# Shaping a minibinder against centrin 2

The binder covers a hydrophobic groove, rimmed with charged side chains, in the C-terminal lobe of centrin 2, an EF-hand protein from Neopterygii fish. It is a 74-residue minibinder with two helices, the first of which lies along the groove.

Target sequence: MATSPKRPSLGAVAPRKKASPKSELTEEQKQEIREAFELFDTDGSGYIEVKELKVAMRALGFEPKKEEIKKMIAEVDKEATGKISFTDFLSVMTQKMAEKDSKEEILKAFRLFDDDETGKISFRNLKRVAKELGENLTDEELQEMIDEADRDGDGEVNQQEFLRIMKKTSLY

Starting binder sequence: MSKEEVEEIMKEARIEMPWAKLFLKILIKEIEEDDEYDEEESRRRLKRLDEEFERFKEKFERRIRRIMEEMEKQ

Structure prediction before any mutation:
């Protein structure tokens, strides 16, 4: 038989421990990550240079900050080899895609609360949403919800405050 | 066992639960009312939201159980 056997996929052999409940990548997402990695692994070695990490992430639609890149490199290249394996890249991107998906859902909900587009969730916005969704929340309960989320004391909830309260619920 | 710990869990129920419930319901409503929605994508999003809400309920229940167990060890 002249054809080479297909290499085994590392993604097909999941760890025996259950994955974190946060998220698992679809096969389409794994293939997208592989394609981004392969753009920079031009010699097929299975490694890319750490200096290419930022550009590889941008190919996947991320805009990592300098501090995030520094932190990621420290986590995946502990021996300072200057290279990142596909397995390490996949692990980093799995976490980043889960964080992005959760953040996008939270911000989508924020925009649905803030229907007058002031950039903040007002008491009026919250009361409207509660009424539309059939929730029987009193004005006192609604005000308490805002007071707990409102850290700068302006009486409304901005995007960062909304993200903070949603992360406390751990809905991701 | 500390009354402060019980009050904290009750505050979480009064604050975090309503926020989580409104968040979940508004996203479900958006998905159901989207005229251009992809039926398969919508099913995936709804399934994910269901799973996330179940994780939230389990986390909350574990915290209450832990508090009750600590109260019994007095």
């Amino acid at each position: 038989m002249a054809t080479s056997p297909k290499r085994p996929s590392l993604g097909a052999v999941a760890p025996r421990k259950k994955a974190s409940p946060k998220s698992e990548l679809t096969e389409e997402q794994k293939q997208e990550i592989r394609e981004a990695f392969e753009l920079f692994d031009t010699d097929g070695s299975g490694y890319i240079e750490v200096k290419e990490l930022k550009v590889a992430m941008r190919a996947l639609g991320f805009e990592p900050k300098k501090e995030e890149i520094k932190k990621m490199i420290a986590e995946v290249d502990k021996e300072a080899t200057g290279k990142i394996s596909f397995t390490d890249f996949l692990s980093v991107m799995t976490q980043k895609m889960a964080e992005k998906d959760s953040k996008e859902e939270i911000l989508k909900a924020f925009r649905l609360f803030d229907d007058d587009e002031t950039g903040k969730i007002s008491f009026r916005n919250l009361k409207r949403v509660a009424k539309e969704l059939g929730e029987n929340l009193t004005d006192e309960e609604l005000q308490e919800m805002i007071d707990e989320a409102d850290r700068d004391g302006d009486g409304e909830v901005n995007q960062q405050e909304f993200l903070r309260i949603m992360k406390k619920t751990s809905l991701y | 066992m500390s009354k402060e710990e019980v009050e904290e869990i009750m505050k979480e129920a009064r604050i975090e639960m309503p926020w989580a419930k409104l968040f979940l319901k508004i996203l479900i409503k958006e998905i159901e009312e989207d005229d251009e929605y992809d039926e398969e994508e919508s099913r995936r999003r709804l399934k994910r939201l269901d799973e996330e809400f179940e994780r939230f309920k389990e986390k909350f229940e574990r915290r209450i159980r832990r508090i009750m167990e600590e109260m019994e060890k007095q």

Every structure here, and every gain, loss or tie in binding, is a computed estimate rather than a measurement. Each design makes one or more swaps in the parent, the best binder so far. Residues belong to the binder unless marked as the target's.

## 1. K25→A and I26→D

On helix 1, K25 lies against target L133 and forms a salt bridge with target E135, while I26 contacts target L112, F113 and V129. Following K25→A and I26→D, how does the binder compare with the parent?

Result: It is predicted to bind far worse, and the parent stays. No reliable pose emerges. Burying aspartate among hydrophobic residues is probably costly, though removing the salt bridge may also contribute.

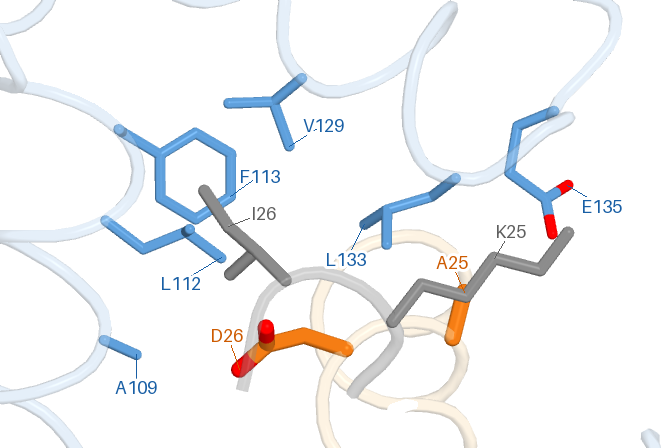
I26→D and K25→A near target L112, F113, V129 and E135, with old side chains gray, new ones orange and target residues blue. Here and below, any dashes link polar atoms that lie close in one sampled model; the description keeps to bonds found in a majority of the models.

## 2. R55→Q and F56→M

On helix 2, R55 touches target P21 and hydrogen-bonds to its backbone, and F56 rests on target T169 and L171. Do R55→Q and F56→M reduce affinity?

Result: Yes, predicted affinity decreases, so neither is kept. The binder shifts, Q55 has no lasting partner, and M56 retains only target L171. Losing either the ring or the hydrogen bond could be responsible.

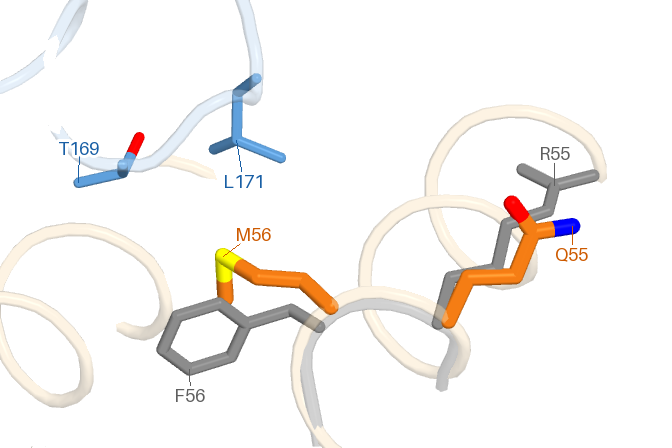
F56→M and R55→Q with target T169 and L171, the old binder overlaid on the new pose.

## 3. I26→G

I26 sits against target L112, F113 and V129. Is I26→G good or bad for binding?

Result: Bad, by prediction, and I26 stays. Glycine only grazes target L112 and L133, the binder moves, and K21 loses its salt bridge to target E135. This patch seems to need a hydrophobic side chain, and glycine may also loosen the helix.

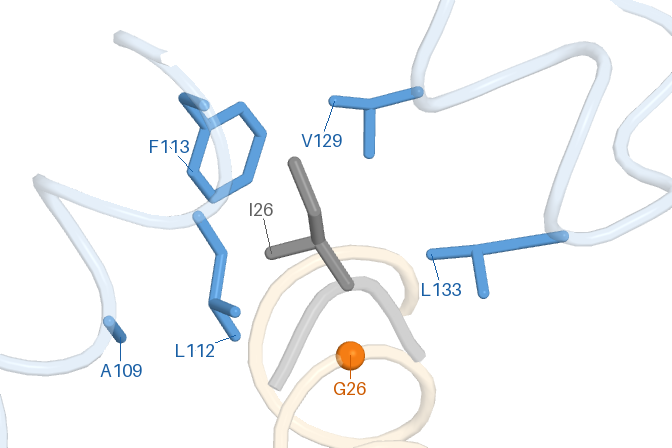
I26→G among target A109, L112, F113, V129 and L133.

## 4. R45→D

R45, on helix 2, forms a salt bridge with target E105 but lies near the positive target K108. Would R45→D be an upgrade?

Result: Yes, a predicted upgrade, and this becomes the parent. D45 makes no stable contact, but the binder repositions and E12 gains salt bridges to target R151, R164 and K168. Some contacts go, including the bridge from K21 to target E135. Relieved repulsion and the new pairings plausibly outweigh the losses.

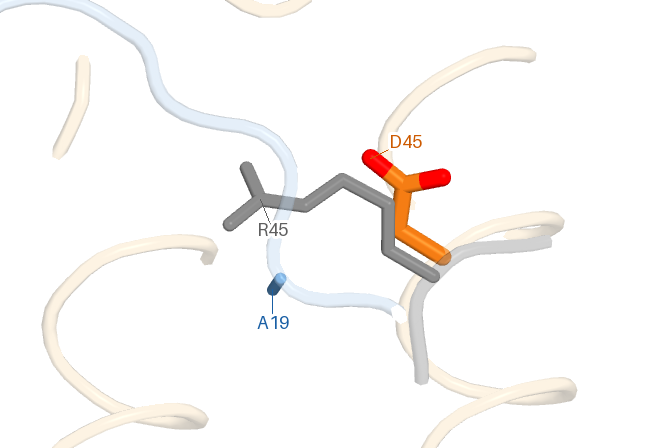
R45→D with target A19, the old binder overlaid on the new pose.

## 5. E30→R, E41→P and R55→H

E30, on helix 1, sits near the like-charged target E105. On helix 2, E41 pairs with target R16, and R55 now has no regular partner. Would you keep or drop a design with E30→R, E41→P and R55→H?

Result: Drop it; predicted binding suffers greatly. The binder cannot be placed with confidence. Proline, which disrupts a helix's backbone hydrogen bonds, is a reasonable suspect, but its effect is not isolated.

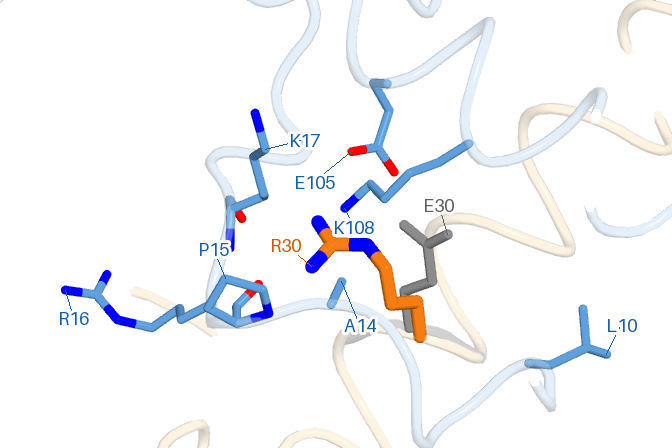
E30→R with target R16, E105 and K108, the variant overlaid on the parent's pose.

## 6. E8→D and E12→A

Early in helix 1, E8 lies near the acidic target E148, and E12 bridges to target R151, R164 and K168. After E8→D and E12→A, how does binding compare with the parent's?

Result: It is predicted to be much weaker, with no dependable pose, and both swaps are discarded. Alanine cannot make the salt bridges gained in design 4, which may explain the loss, although D8 could share the blame.

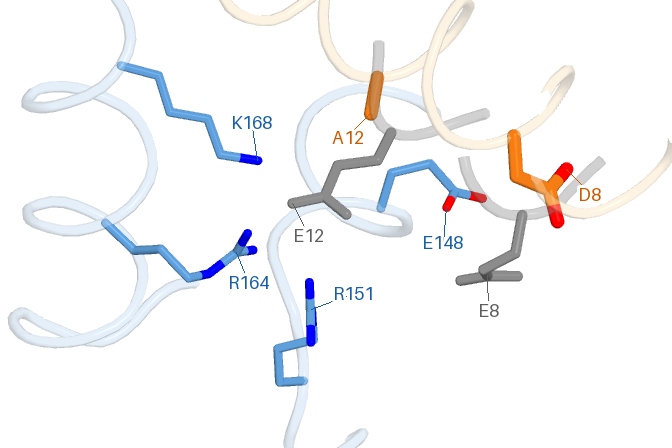
E12→A and E8→D with target E148, R151, R164 and K168, the variant overlaid on the parent's pose.

## 7. K25→F and D34→Q

K25 hydrogen-bonds to the backbone of target L133 and pairs with target E135. D34, in the loop, touches target R16. Do K25→F and D34→Q reduce affinity?

Result: Yes, computed affinity falls sharply, and the parent stands. F25 touches only target L133, Q34 has no settled contact, and in the shifted pose E12 loses target R151 and R164. As in design 1, removing lysine beside target E135 may be costly, though neither design tests that alone.

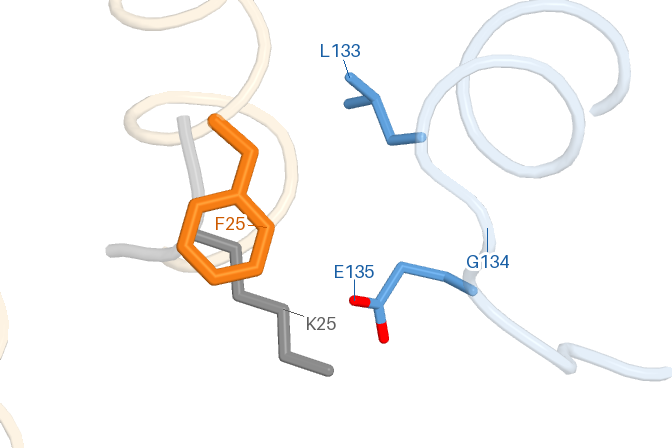
K25→F beside target L133, G134 and E135.

## 8. R55→F and R62→E

Neither R55 nor R62, both on helix 2, holds a contact with the target. Are R55→F and R62→E good or bad for binding?

Result: Good, by prediction, and both carry forward. Neither new residue engages the target consistently. Elsewhere, K11 gains a salt bridge to target E148, L27 reaches target Y172, and Y37 meets target K17. The effect appears indirect, and the contacts do not show how either swap produces it.

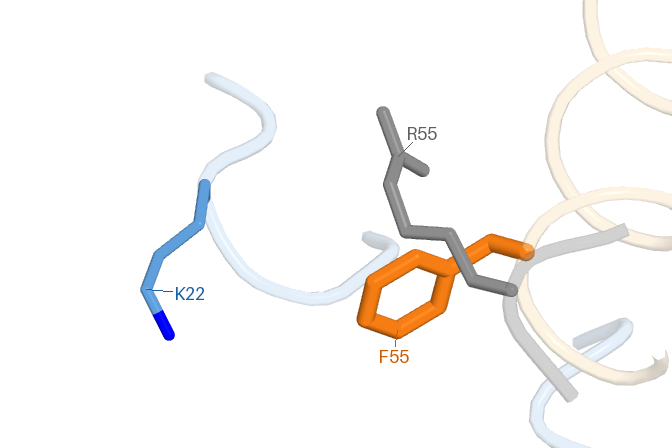
R55→F with target K22.

## 9. P18→F and E52→M

P18, within helix 1, touches target M145. E52, on helix 2, only brushes target S20, S170 and L171. Suppose P18→F and E52→M are swapped in: is that an upgrade?

Result: Yes, a predicted upgrade, giving a new parent. F18 covers target L137, E141 and M145, and M52 lies against target P15, L171 and Y172. As the pose adjusts, W19 reaches target A149, while salt bridges to target E148 and R151 disappear. Both swaps add nonpolar contact, and removing proline may steady the helix, so either could help.

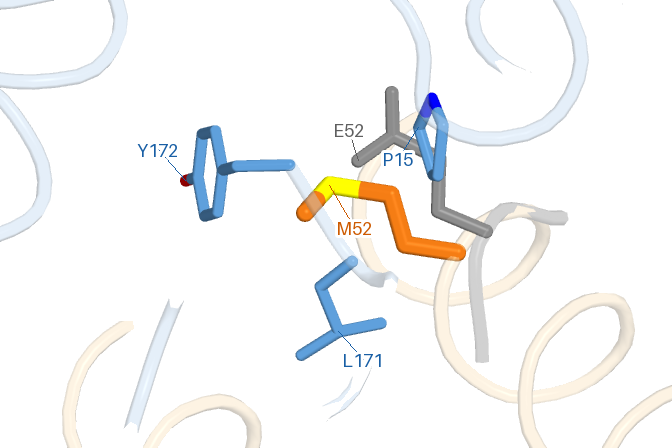
E52→M with target P15, L171 and Y172, the old binder overlaid on the new pose.

## 10. A20→S

A20, on helix 1, rests against target T169. Would you keep or drop A20→S?

Result: Either way; predicted binding hardly shifts, and the parent retains alanine. S20 touches target L171 instead. L22 gains target M145 while W19 loses target M166, among other exchanges that seem to cancel. Either small side chain apparently fits.

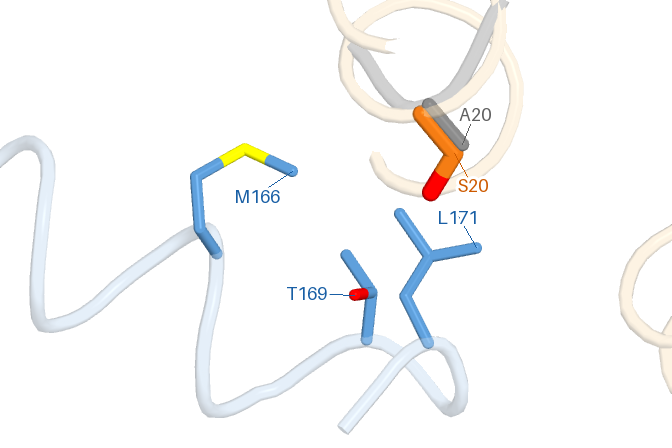
A20→S near target M166, T169 and L171.

## 11. I9→M, I26→L and E58→R

I26 contacts target L112, F113 and V129, whereas I9 on helix 1 and E58 on helix 2 have no lasting partners. Following I9→M, I26→L and E58→R, how does the binder compare with the parent?

Result: It is predicted to bind better, and all three carry forward. L26 covers the same patch, while M9 and R58 remain unengaged. A20 gains target L171, and L22 gains target M145. Leucine may seat the helix more comfortably, but no single swap can be credited.

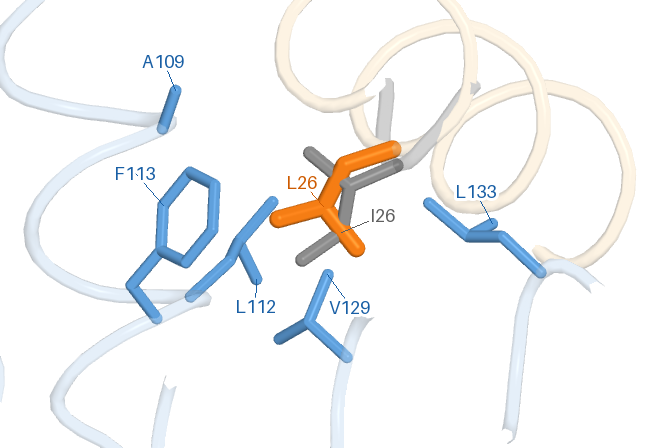
I26→L among target A109, L112, F113, V129 and L133.

## 12. L22→I and K29→E

On helix 1, L22 nestles among target A130, L133, E135 and M145. K29 pairs with target E132 and leans on target L133. Do L22→I and K29→E reduce affinity?

Result: Yes, predicted affinity drops steeply, so the parent stays. No convincing pose is found. E29 would probably repel target E132, and isoleucine, branched nearer the backbone, may fit leucine's space poorly.

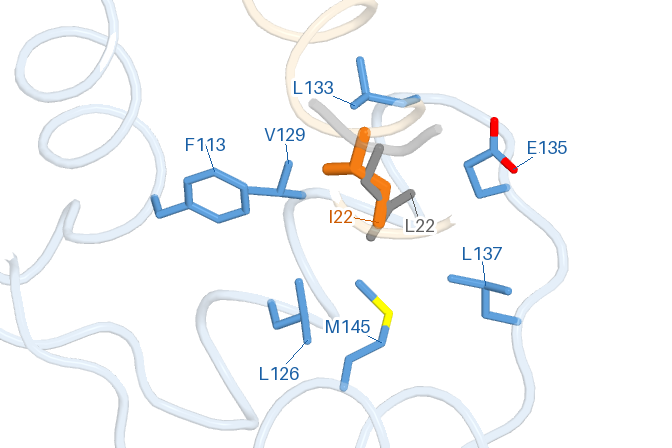
L22→I among target F113, L126, L133, E135 and M145.

## 13. E41→Q

E41, on helix 2, has no persistent target contact in this parent. Is E41→Q good or bad for binding?

Result: Bad, as computed, and E41 is retained. Q41 skims target G11, and L22 loses target M145. The contacts offer no clear explanation.

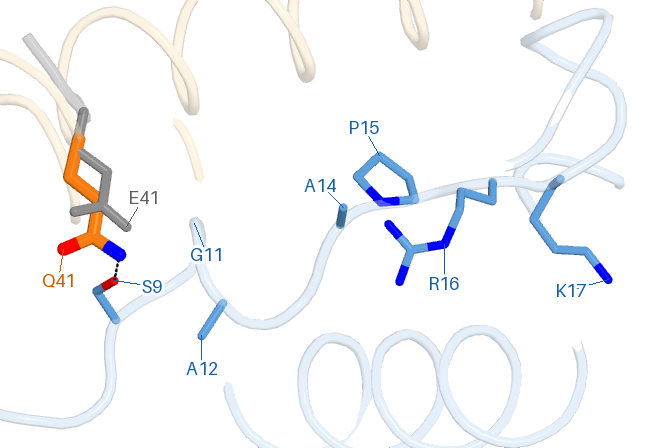
E41→Q with target G11, P15, R16 and K17.

## 14. F23→M and Y37→F

F23, on helix 1, is surrounded by target E105, I106, A109, M166, L171 and Y172. Y37, in the loop, has no stable partner. Would F23→M and Y37→F be an upgrade?

Result: No, a large predicted downgrade, and neither is kept. M23 holds only target A109 and M166, F37 grazes target R7, and E16 loses its bridge to target K168. Methionine probably fills this broad pocket less well than a ring, though the loop swap may matter too.

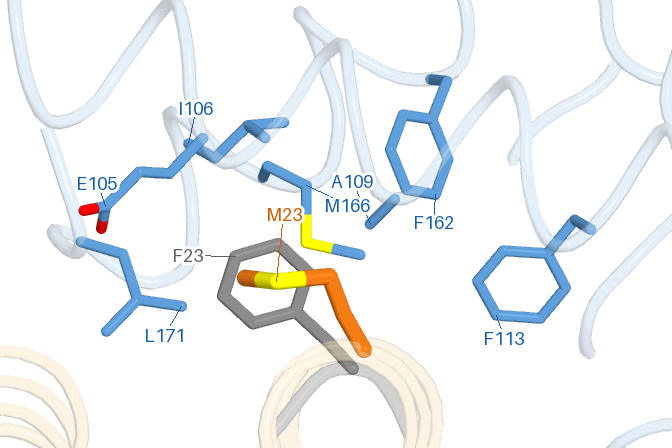
F23→M among target E105, I106, A109, M166 and L171.

## 15. K29→R and L49→V

K29 bridges to target E132 and touches target L133, while L49, on helix 2, just reaches target E105. Would you keep or drop K29→R with L49→V?

Result: Drop it; modelled binding suffers badly. R29 preserves lysine's contacts, and V49 has no regular partner. Elsewhere, A20, L22 and L26 lose target L171, M145 and V129, respectively. Bulkier arginine or valine's weak helix preference might disturb the seating, but the cause is unresolved.

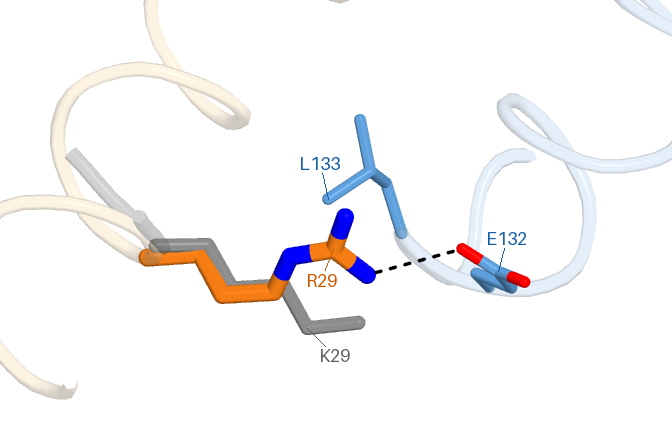
K29→R beside target E132 and L133.

## 16. F23→L, K29→R and R48→H

F23 fills the pocket that includes target I106, A109, M166 and Y172. K29 pairs with target E132, and R48, on helix 2, with target E105. Following F23→L, K29→R and R48→H, how does the binder compare with the parent?

Result: It is expected to bind far worse, and the parent remains. L23 keeps only target A109 and M166. R29 holds its bridge but approaches the positive target R128, and H48 trades a bridge for glancing contacts with the target's N-terminal tail. The underfilled pocket echoes design 14, though all three swaps could contribute.

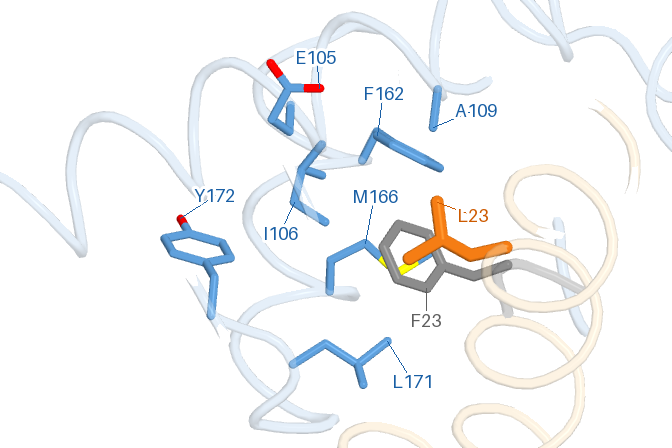
F23→L among target I106, A109, M166, L171 and Y172.

## 17. E12→Q, I15→V and E30→Q

Along helix 1, E12 pairs with target K168 near the like-charged target E148. I15 contacts target E144, M145 and E148, and E30 contacts target K108 and L112. Do E12→Q, I15→V and E30→Q reduce affinity?

Result: Yes, predicted affinity decreases, and none carries forward. Q12 merely brushes target E148, V15 keeps the same partners, and Q30 retains only target L112. Neutralizing acids near the target's lysines may weaken attraction, and valine offers less surface.

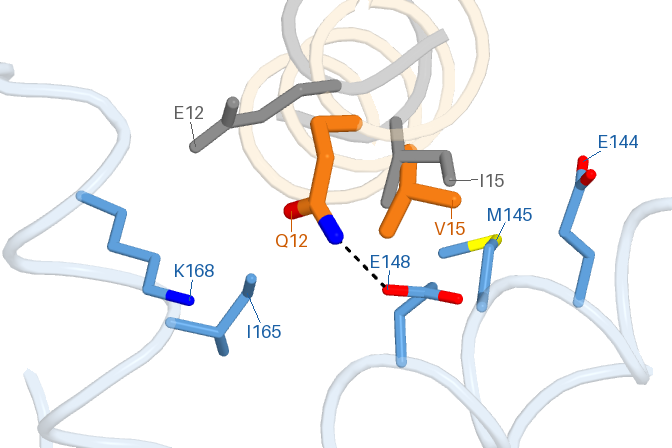
I15→V and E12→Q near target E144, M145, E148 and K168.

## 18. E16→G and E30→G

E16 forms a salt bridge with target K168, and E30 lies against target K108 and L112. Are E16→G and E30→G good or bad for binding?

Result: Very bad, by prediction, and the parent is unchanged. The binder finds no trustworthy pose. The glycines remove side chains that met the target and probably destabilize helix 1.

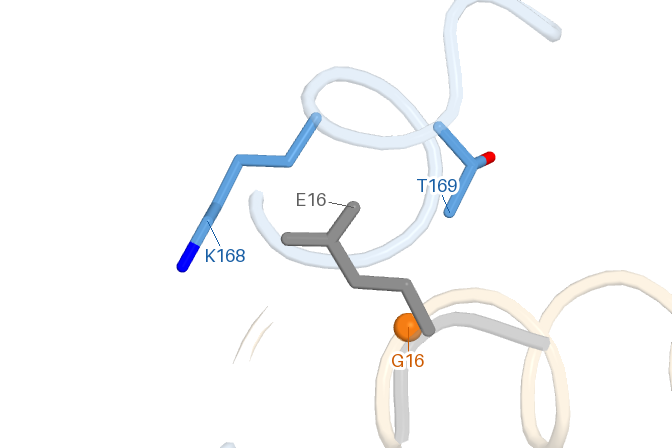
E16→G beside target K168 and T169.

## What the target wants from a binder

Design 11 is the best overall, with a confidently modelled interface and far better predicted binding than the start. It carries I9→M, P18→F, I26→L, R45→D, E52→M, R55→F, E58→R and R62→E.

Final binder sequence: MSKEEVEEMMKEARIEMFWAKLFLKLLIKEIEEDDEYDEEESRRDLKRLDEMFEFFKRKFEERIRRIMEEMEKQ

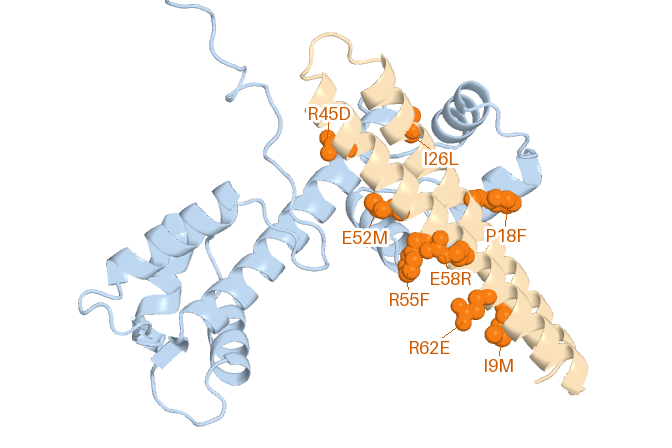
The final complex, with the target pale blue, the binder pale orange and side chains that differ from the start as orange spheres.

The predictions favor a continuous hydrophobic face on helix 1. W19, never swapped, sits among target F113, L126, M145 and F162 and hydrogen-bonds to the backbone of target M145. I15, F18, L22 and L27 extend that face. Position 23 appears to prefer phenylalanine to methionine or leucine, and position 26 suits leucine or isoleucine. Position 20 accepts alanine or serine. From helix 2, the nonpolar M52 and F56 cover the region around target L171.

Around the rim, the predictions favor complementary charges: K21 and K25 by target E135, K29 by target E132, E12 and E16 by target K168, and R48 by target E105. At position 45, aspartate is preferred to an arginine that sits close to target K108.

They disfavor charge or an empty space at position 26, new glycines or prolines within the helices, and the removal of rim charges. Because many swaps come in groups, most of these preferences remain inferences, and even a mild swap outside the groove, such as E41→Q, can lower predicted binding.